# Redesigning a three-helix minibinder against At2g32090/F22D22.16

The target is At2g32090/F22D22.16, a plant protein.

Target sequence: MASLGHIARESSDITRLAQFYKEVFGFEEIESPDFGDLQVVWLNLPGAFAMHIIQRNPSTNLPEGPYSATSAVKDPSHLPMGHHICFSVPNFDSFLHSLKEKGIETFQKSLPDGKVKQVFFFDPDGNGLEVASRS

Starting binder sequence: MSRRERRERRRRERLSAHRGIQKIEEQYGEEGFARFVARIPEPDLRNLLAILEMFLHALESGSEPEDRRLARIARARIRQARRALRAKRAAR

Backbone model:
Amino acid sequence: MASLGHIARESSDITRLAQFYKEVFGFEEIESPDFGDLQVVWLNLPGAFAMHIIQRNPSTNLPEGPYSATSAVKDPSHLPMGHHICFSVPNFDSFLHSLKEKGIETFQKSLPDGKVKQVFFFDPDGNGLEVASRS
Amino acid sequence: MSRRERRERRRRERLSAHRGIQKIEEQYGEEGFARFVARIPEPDLRNLLAILEMFLHALESGSEPEDRRLARIARARIRQARRALRAKRAAR
């Protein structure tokens, strides 16, 4: 049975991106070596998976994803039909409140019966995110 | 990409590998590195191994004495990291 081991993210501002995941989702930073010119941040979400944030190197010939920090699309209402990663949280209303206090633009969605709560937003690099209630 | 551009890119990659290996050695040394790789989680150890392998590949493209010296160090740290990875997997 497969499970998610880690996600890698290239970033032009690794400190900013790491801080976002630490503050918003509770990722913990793991000590990483000093690699000189190669800058990385190692994050872990306890009980879930690791995230590796790698300083963008514009001389690599790898394509950027469709939603990067340079994307013109900043409207989270497009995310239900776009690329995103979903996190489940135990207290949706508290989480949503914290996003709004941080000034993060969100698009909220609920089913007609109110049993499923979802919110869509971007990280600082323009990667799409969803948070849903854990039940 | 032109022949000149490819040569310059490889040179930059070698110099970056020089700095990377030198920094790791300043930070840990042989025994410190062994302790570090023993304690970090497996996903981070795999990332470290990939980075060290990238540095070694860059160093092996060079022919200077310093390239060879640092390549020997990189190989030793890769062996330590691989040993630690095998030990973590055997304990699972």
């Amino acid at each position: 049975m497969a499970s998610l081991g880690h996600i890698a993210r290239e970033s032009s501002d690794i400190t900013r991106l790491a801080q976002f995941y630490k503050e918003v989702f509770g990722f913990e930073e793991i000590e990483s070596p000093d690699f000189g010119d190669l800058q990385v941040v190692w994050l872990n979400l306890p009980g879930a998976f690791a995230m590796h944030i790698i300083q963008r190197n514009p001389s690599t010939n790898l394509p950027e994803g469709p939603y990067s920090a340079t994307s013109a699309v900043k409207d989270p209402s497009h995310l239900p039909m776009g690329h995103h990663i979903c996190f489940s949280v135990p207290n949706f209303d508290s989480f949503l409140h914290s996003l709004k206090e941080k000034g993060i633009e969100t698009f909220q969605k609920s089913l007609p019966d109110g049993k499923v709560k979802q919110v869509f937003f971007f990280d600082p690099d323009g990667n799409g995110l969803e948070v849903a209630s854990r039940s | 990409m032109s022949r000149r551009e490819r040569r310059e890119r490889r040179r930059r990659e070698r110099l970056s590998a020089h700095r990377g290996i030198q920094k790791i050695e300043e930070q840990y040394g042989e025994e410190g590195f062994a302790r570090f790789v023993a304690r970090i989680p497996e996903p981070d150890l795999r990332n470290l191994l990939a980075i060290l392998e990238m540095f070694l590949h860059a160093l092996e493209s060079g022919s200077e004495p310093e390239d060879r010296r640092l390549a020997r160090i990189a190989r030793a740290r890769i062996r330590q990291a691989r040993r630690a990875l095998r030990a973590k997997r055997a304990a699972r």

Every structure and every binding outcome below comes from computer modelling, with a model judging the interface; nothing here has been measured in the laboratory.

1. The first mutant carries two edits, Y28H and D44W. In the parent, Y28 on the binder's helix 1 hydrogen-bonds to target E31 and packs against target P33. D44, on helix 3, sits against target W42 and hydrogen-bonds to target H52. Together the edits are predicted to weaken binding severely, so the parent stays as it was. The model finds no arrangement of this mutant that it trusts, so the new contacts can't be read. One plausible factor is that tryptophan is much larger than aspartate and can't replace its charge beside H52, but the pair doesn't show which edit does the harm.

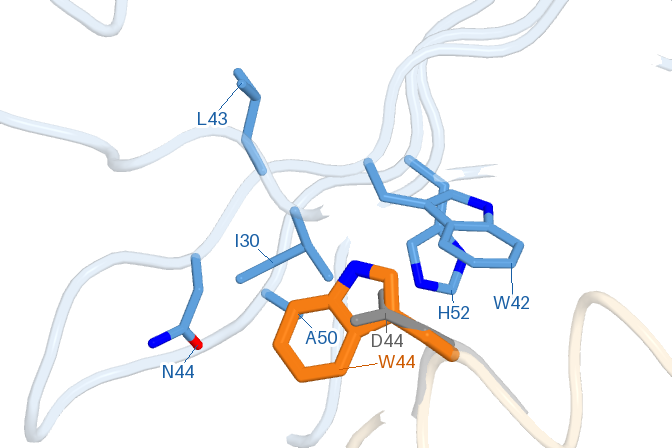
Close-up of D44W, with the old side chain gray, the new one orange and target residues I30, W42, L43, N44, A50 and H52 blue. Dashes in these pictures mark polar contacts in a single prediction; some don't hold up in repeat predictions, and the text doesn't count them.

2. Next come D44M and I51F, both on helix 3. D44 again starts with its contact to W42 and its hydrogen bond to H52, while I51 packs on F35 and L38 of the target. This mutant is predicted to bind more weakly than the parent, which is kept. M44 now reaches I30, W42, N44 and A50, and F51 holds the same two residues that I51 did. Binder residues I40 and P41 also gain contact with I30. More contact doesn't bring better predicted binding here, perhaps because methionine can't replace aspartate's hydrogen bond to H52. I51F may contribute too.

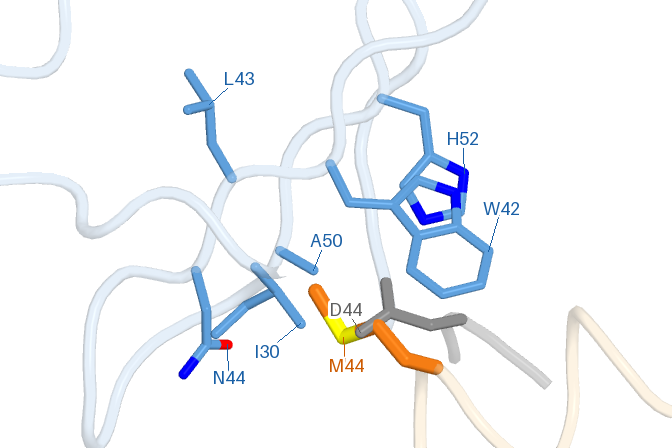
Close-up of D44M, showing target residues I30, W42, L43, N44, A50 and H52.

3. A single edit, N47F, changes a helix 3 residue whose only steady contact is with target H52. Predicted binding is improved by a large margin, and N47F is carried forward into the new parent. The phenylalanine packs on F35, V40, W42, H52 and I54, touching both the target's loop and its strands. The likely reason is hydrophobic: a large aromatic ring suits this mostly greasy, aromatic patch better than a small polar amide.

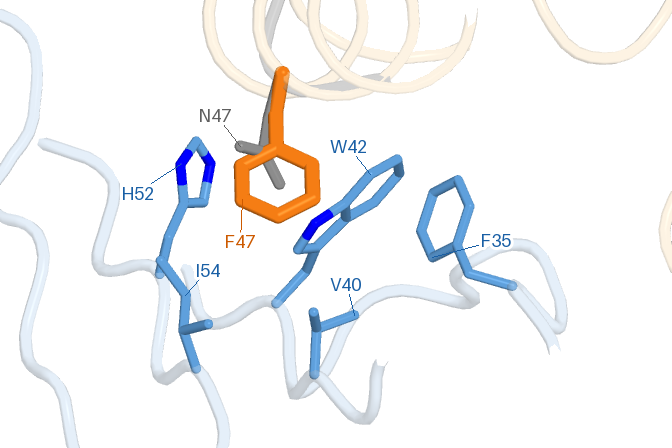
Close-up of N47F, showing target residues F35, V40, W42, H52 and I54.

4. R46E reverses the charge of the residue just before F47 on helix 3. R46 has no steady contact with the target. The edit is predicted to strengthen binding, by a plain rather than a large step, and it joins N47F in the parent. E46 has no steady target contact either, so the modelled contacts don't explain the gain. It could come from something less direct, such as a shift in overall charge, but nothing in the interface confirms that.

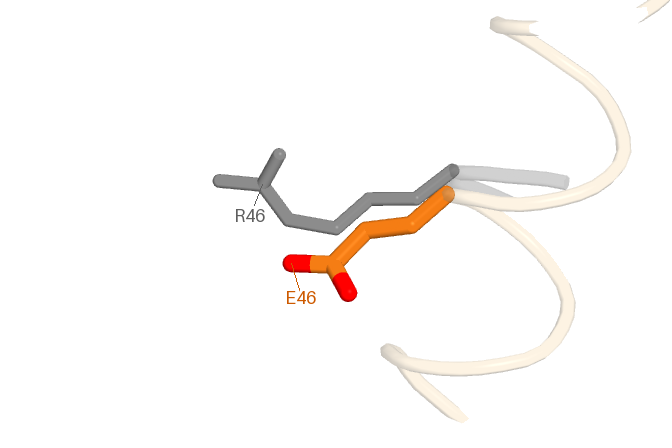
Close-up of R46E, with no target residue near enough to be drawn.

5. Q22R puts a positive charge on helix 1 in place of a neutral amide. Q22 makes no steady contact with the target in the parent. Predicted binding is essentially unchanged, and the parent is kept. R22 finds no steady partner on the target, which fits the flat result: at this position, the longer, charged side chain appears to have nothing to work with.

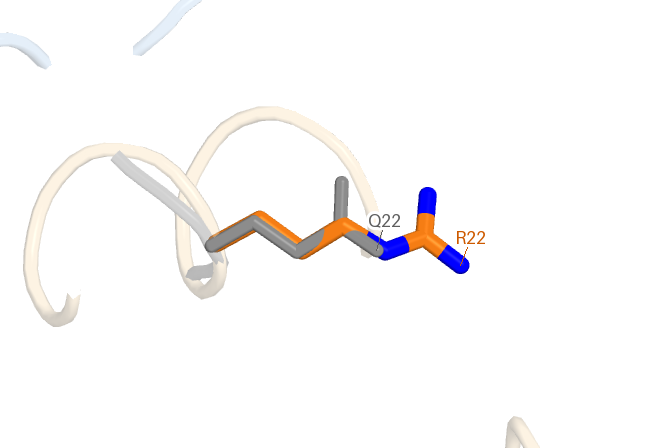
Close-up of Q22R, with no target residue near enough to be drawn.

6. This mutant combines Q27M on helix 1 with F47Y on helix 3. In the parent, the side chain of Q27 hydrogen-bonds to E31 and to the backbone of S32 and D34, and it also packs on P33. F47 covers F35, V40, W42, H52 and I54. The pair is expected to hurt binding badly, and neither edit is kept. M27 still packs on P33 and D34 but has lost all the hydrogen bonds. Y47 keeps most of its surroundings but no longer reaches I54, and nearby L48 loses P33. Methionine can't replace glutamine's polar contacts, and tyrosine brings a hydroxyl into a mostly hydrophobic patch; either could matter, and the pair doesn't separate them.

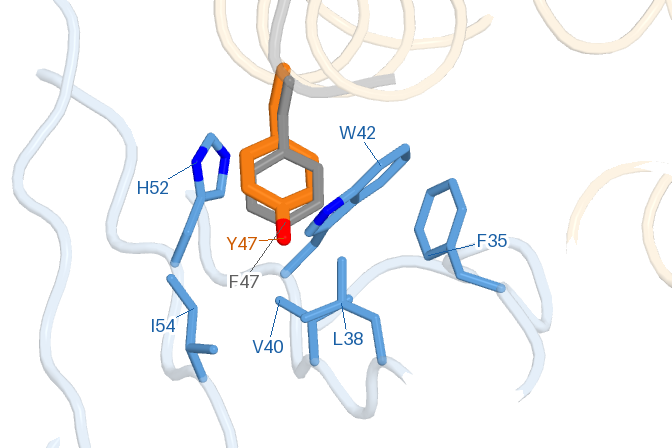
Close-up of F47Y, showing target residues F35, L38, V40, W42, H52 and I54.

7. Y28F and I40L are tried together. Y28 has its hydrogen bond to E31 and its packing on P33; I40, in the loop before helix 3, packs on W42. The complex is predicted to be strongly destabilized, and the parent stands. F28 still packs on E31 and P33, and L40 still touches W42. What goes missing is the tyrosine's hydrogen bond, along with contacts elsewhere: F36 to W42, P43 to A50 and F47 to V40. Losing the hydroxyl next to an acidic residue is a reasonable suspect, though I40L may share the blame.

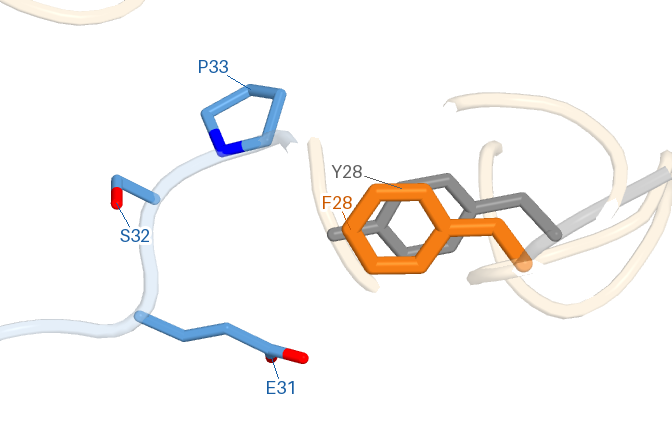
Close-up of Y28F, showing target residues E31, S32 and P33.

8. H57E introduces a negative charge on helix 3 at a position with no steady target contact. The mutant is predicted to bind about as well as the parent, which therefore carries on unaltered. E57 doesn't touch the target steadily either, although F47 picks up a contact with L38. That small addition elsewhere doesn't register in the prediction, and a residue this far from the target probably has little direct influence.

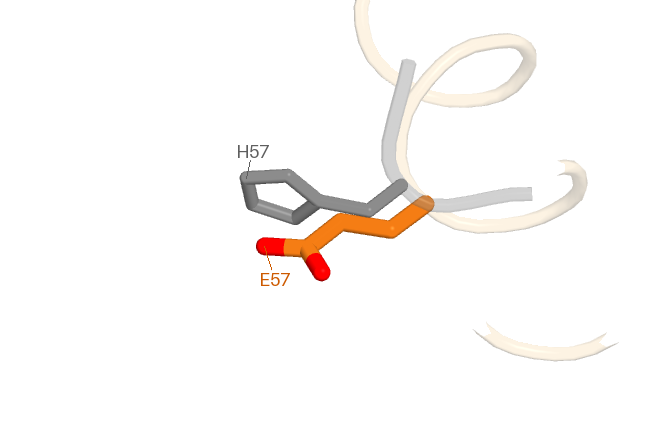
Close-up of H57E, with no target residue near enough to be drawn.

9. P43G replaces a proline on helix 3 that packs on target A50. Predicted binding is much reduced, and the proline stays. G43 has only a marginal contact with H52, and the packing on A50 is gone. Glycine has no side chain with which to fill that space, and it is also more flexible than proline, so the edit probably costs both contact and rigidity.

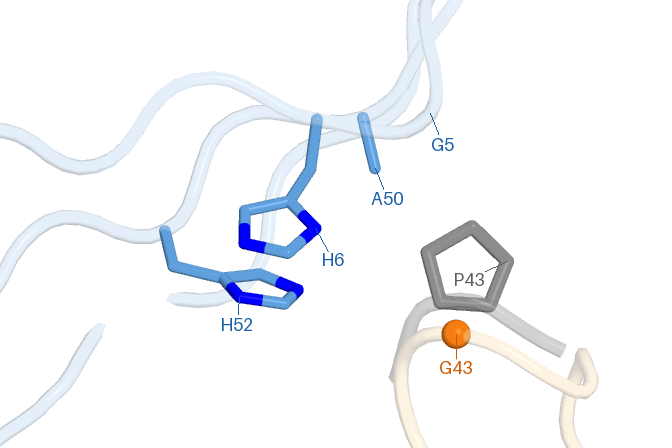
Close-up of P43G, showing target residues G5, H6, A50 and H52.

10. R19N and F55M are made together, on helix 1 and helix 3. R19 forms a salt bridge with target D37, and F55 packs on target F35. The double mutant is predicted to bind far more weakly, so both original residues remain. N19 still reaches D37, but through a hydrogen bond without the opposite charge, and M55 still packs on F35. Loss of the charge pairing is one likely cost; replacing an aromatic ring with a flexible chain beside F35 may be another. The result belongs to the pair.

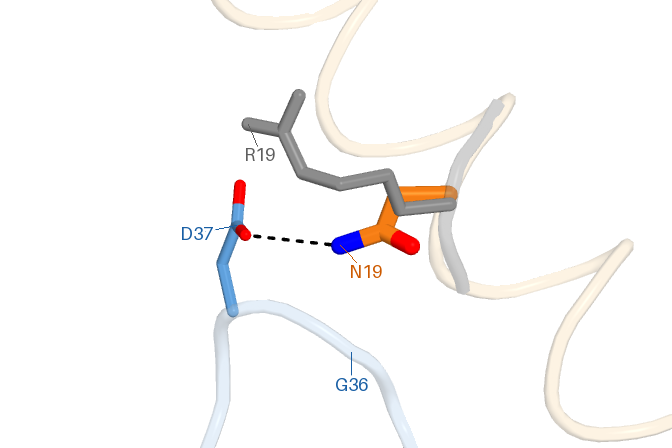
Close-up of R19N, showing target residues G36 and D37.

11. Q27R on helix 1 is paired with P41E in the loop before helix 3. Q27 has its hydrogen bonds to E31 and to the backbone of S32 and D34, plus its packing on P33; P41 only grazes I30. The pair is predicted to bind more tightly, a plain gain, and both edits enter the parent. R27 forms a salt bridge with E31, while E41 has no steady target contact. Some contacts disappear: F36 leaves W42, and L48 leaves P33 and W42. The opposite charges of R27 and E31 offer a natural explanation, but P41E was never tested alone, so the credit remains shared.

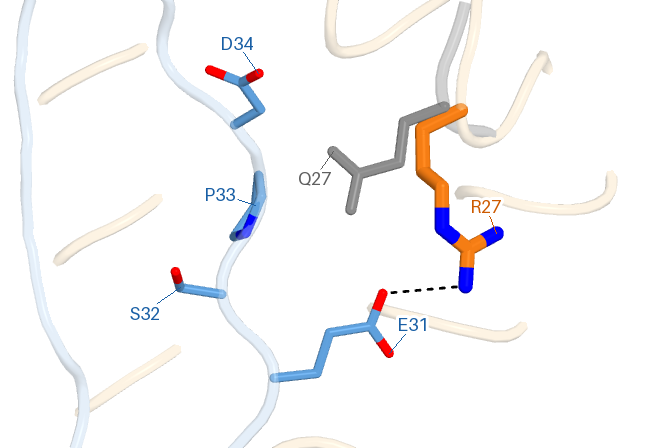
Close-up of Q27R, showing target residues E31, S32, P33 and D34.

12. K23N shortens a helix 1 side chain and removes its positive charge. K23 packs on target D34. Predicted binding is unchanged within the model's resolution, and the lysine is retained. N23 packs on D34 and also hydrogen-bonds to it, while neighbouring I24 gains contact with P33. The new hydrogen bond may roughly make up for the lost positive charge beside an acidic residue.

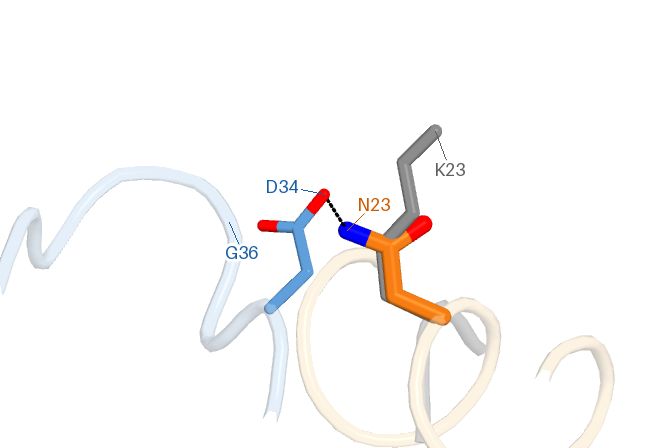
Close-up of K23N, showing target residues D34 and G36.

13. Y28H now appears as a single edit. Y28 still hydrogen-bonds to E31 and packs on P33. The histidine is predicted to weaken binding, and the tyrosine stays. H28 makes only a glancing contact with P33 and has no hydrogen bond to E31. R19 packs on D37, and F36 gains contact with S32 and W42, yet these additions don't rescue the prediction. The smaller, more polar ring seems a poor substitute for tyrosine, which combines an aromatic face with a hydroxyl.

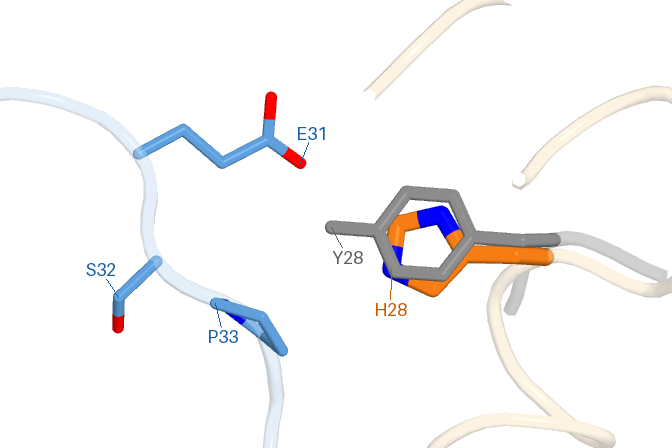
Close-up of Y28H, showing target residues E31, S32 and P33.

14. F55Y adds a hydroxyl to the helix 3 phenylalanine that packs on target F35. The mutant is expected to bind less well than the parent, and F55 is retained. The side chain of Y55 hydrogen-bonds to the backbone of F35, but the packing on that residue is no longer seen; F36 gains a contact with S32. The likely lesson is that greasy contact with F35 is worth more here than one added hydrogen bond.

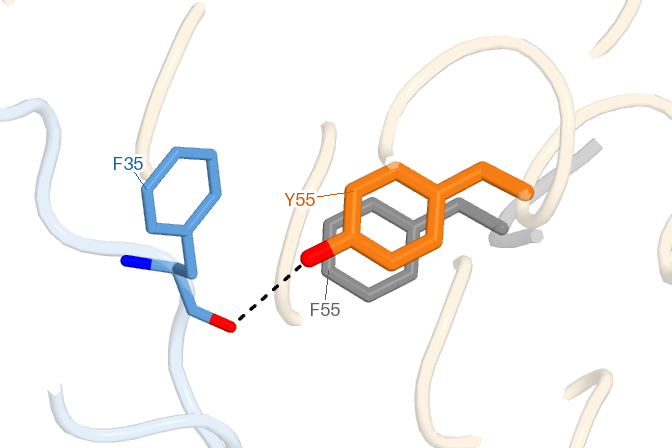
Close-up of F55Y, showing target residue F35.

15. G20Y and F47H are combined. G20, on helix 1, lightly touches D34, F35 and G36, while F47 packs on F35, V40, W42, H52 and I54. Predicted binding falls sharply, and the parent is unchanged. The model offers no reliable placement for this mutant, so its contacts remain unknown. Tyrosine may be too bulky where glycine sits close to the target, and histidine is more polar than the phenylalanine it replaces. Either could be responsible.

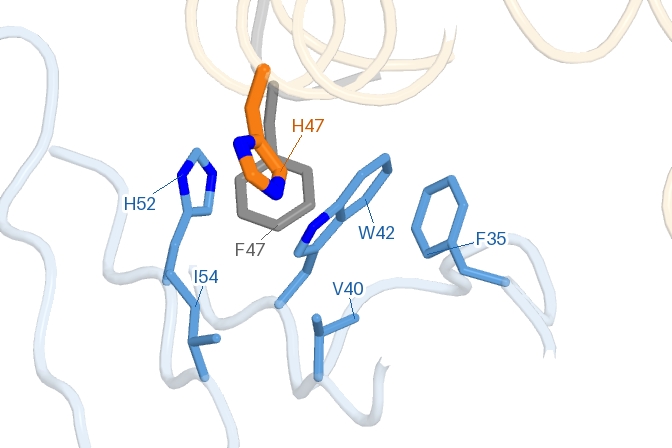
Close-up of F47H laid onto the earlier design's pose, showing target residues F35, V40, W42, H52 and I54.

16. G20H and F47M change the same two positions. The parent again has a bare glycine close to D34, F35 and G36, and the phenylalanine in its patch of F35, V40, W42, H52 and I54. This combination, too, is predicted to weaken binding greatly, so neither edit is adopted. Again there is no trustworthy modelled pose to interpret. Methionine is hydrophobic but lacks an aromatic ring, and histidine adds bulk at position 20; the pair can't say which matters more.

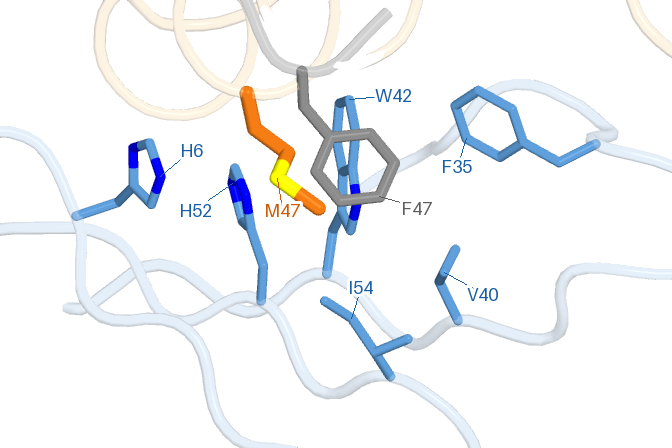
Close-up of F47M, showing target residues H6, F35, V40, W42, H52 and I54.

17. Y28V swaps the helix 1 tyrosine, with its hydrogen bond to E31 and packing on P33, for a small aliphatic residue. It is predicted to destabilize the complex, and Y28 remains. V28 has no steady target contact. F36 and R39 both lose E31, and F55 loses F35, while K23 gains only G36. Valine has neither the hydroxyl nor the reach of tyrosine, which probably accounts for the direct loss.

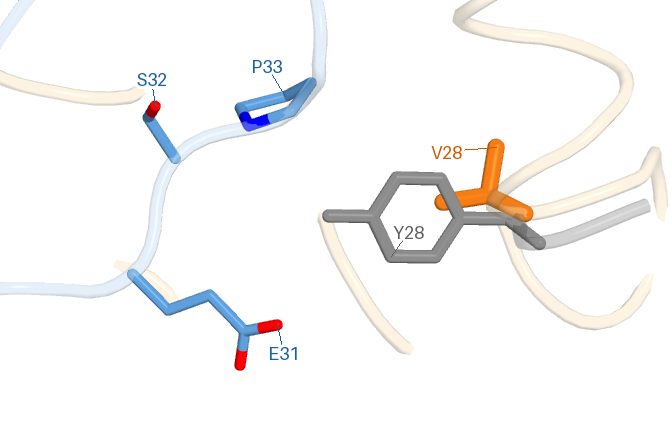
Close-up of Y28V, showing target residues E31, S32 and P33.

18. F36R exchanges a helix 2 phenylalanine, which packs on E31 and P33, for a long, positively charged side chain. Binding is predicted to be weaker, and the parent keeps F36. The side chain of R36 hydrogen-bonds to the backbone of E31, R19 packs on D37 and L48 touches W42. However, Y28 loses its hydrogen bond to E31 and R39 its salt bridge there. The added charge seems not to repay the lost aromatic packing and the disturbed neighbours.

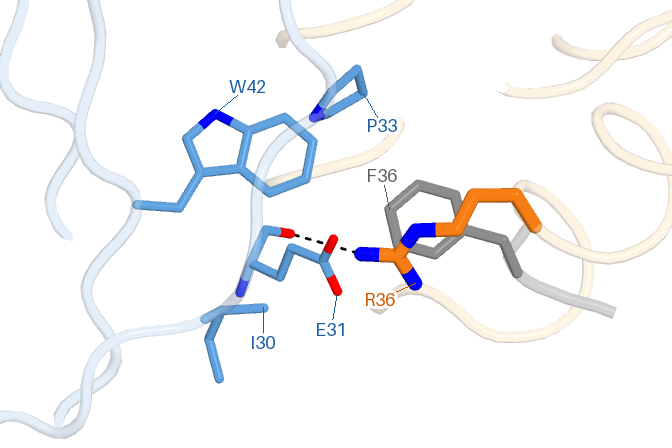
Close-up of F36R, showing target residues I30, E31, P33 and W42.

The best design of the run is therefore the parent that emerged from the eleventh mutant. It differs from the start by Q27R, P41E, R46E and N47F, and is predicted to bind far more tightly.

Final binder sequence: MSRRERRERRRRERLSAHRGIQKIEERYGEEGFARFVARIEEPDLEFLLAILEMFLHALESGSEPEDRRLARIARARIRQARRALRAKRAAR

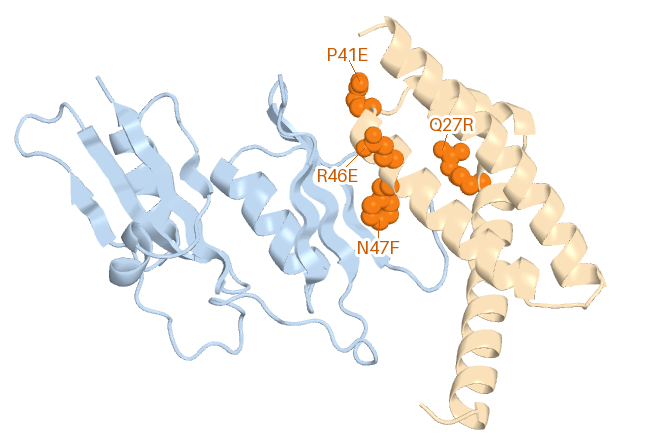
The whole final complex, with the target pale blue, the binder pale orange and the side chains that differ from the start shown as orange spheres.

What this target wants, as far as the predictions go, is a greasy center with a charged and polar rim. At the center, binder position 47 favors phenylalanine over asparagine, against F35, V40, W42, H52 and I54. Tyrosine, histidine and methionine there all appeared in poorly predicted mutants, but always beside a second edit. Position 55 favors a plain phenylalanine against F35; tyrosine is predicted to be worse, and methionine was tried only in a pair. P43 is best left to pack on A50.

Along the target's acidic loop, position 28 favors tyrosine, which serves E31 and P33 at once; histidine and valine each do worse alone. Position 36 favors an aromatic residue over arginine. Arginine at 27 looks well suited to E31, and arginine at 19 to D37, though both were judged only in pairs. At 23, lysine and asparagine are predicted to serve D34 equally well.

The predictions also advise caution about replacing D44, which hydrogen-bonds to H52, and about adding bulk at G20, although neither was tested alone. Away from the interface, edits at 22 and 57 change little, but R46E is a reminder that a residue without target contacts can still matter to the prediction for reasons the contacts don't reveal.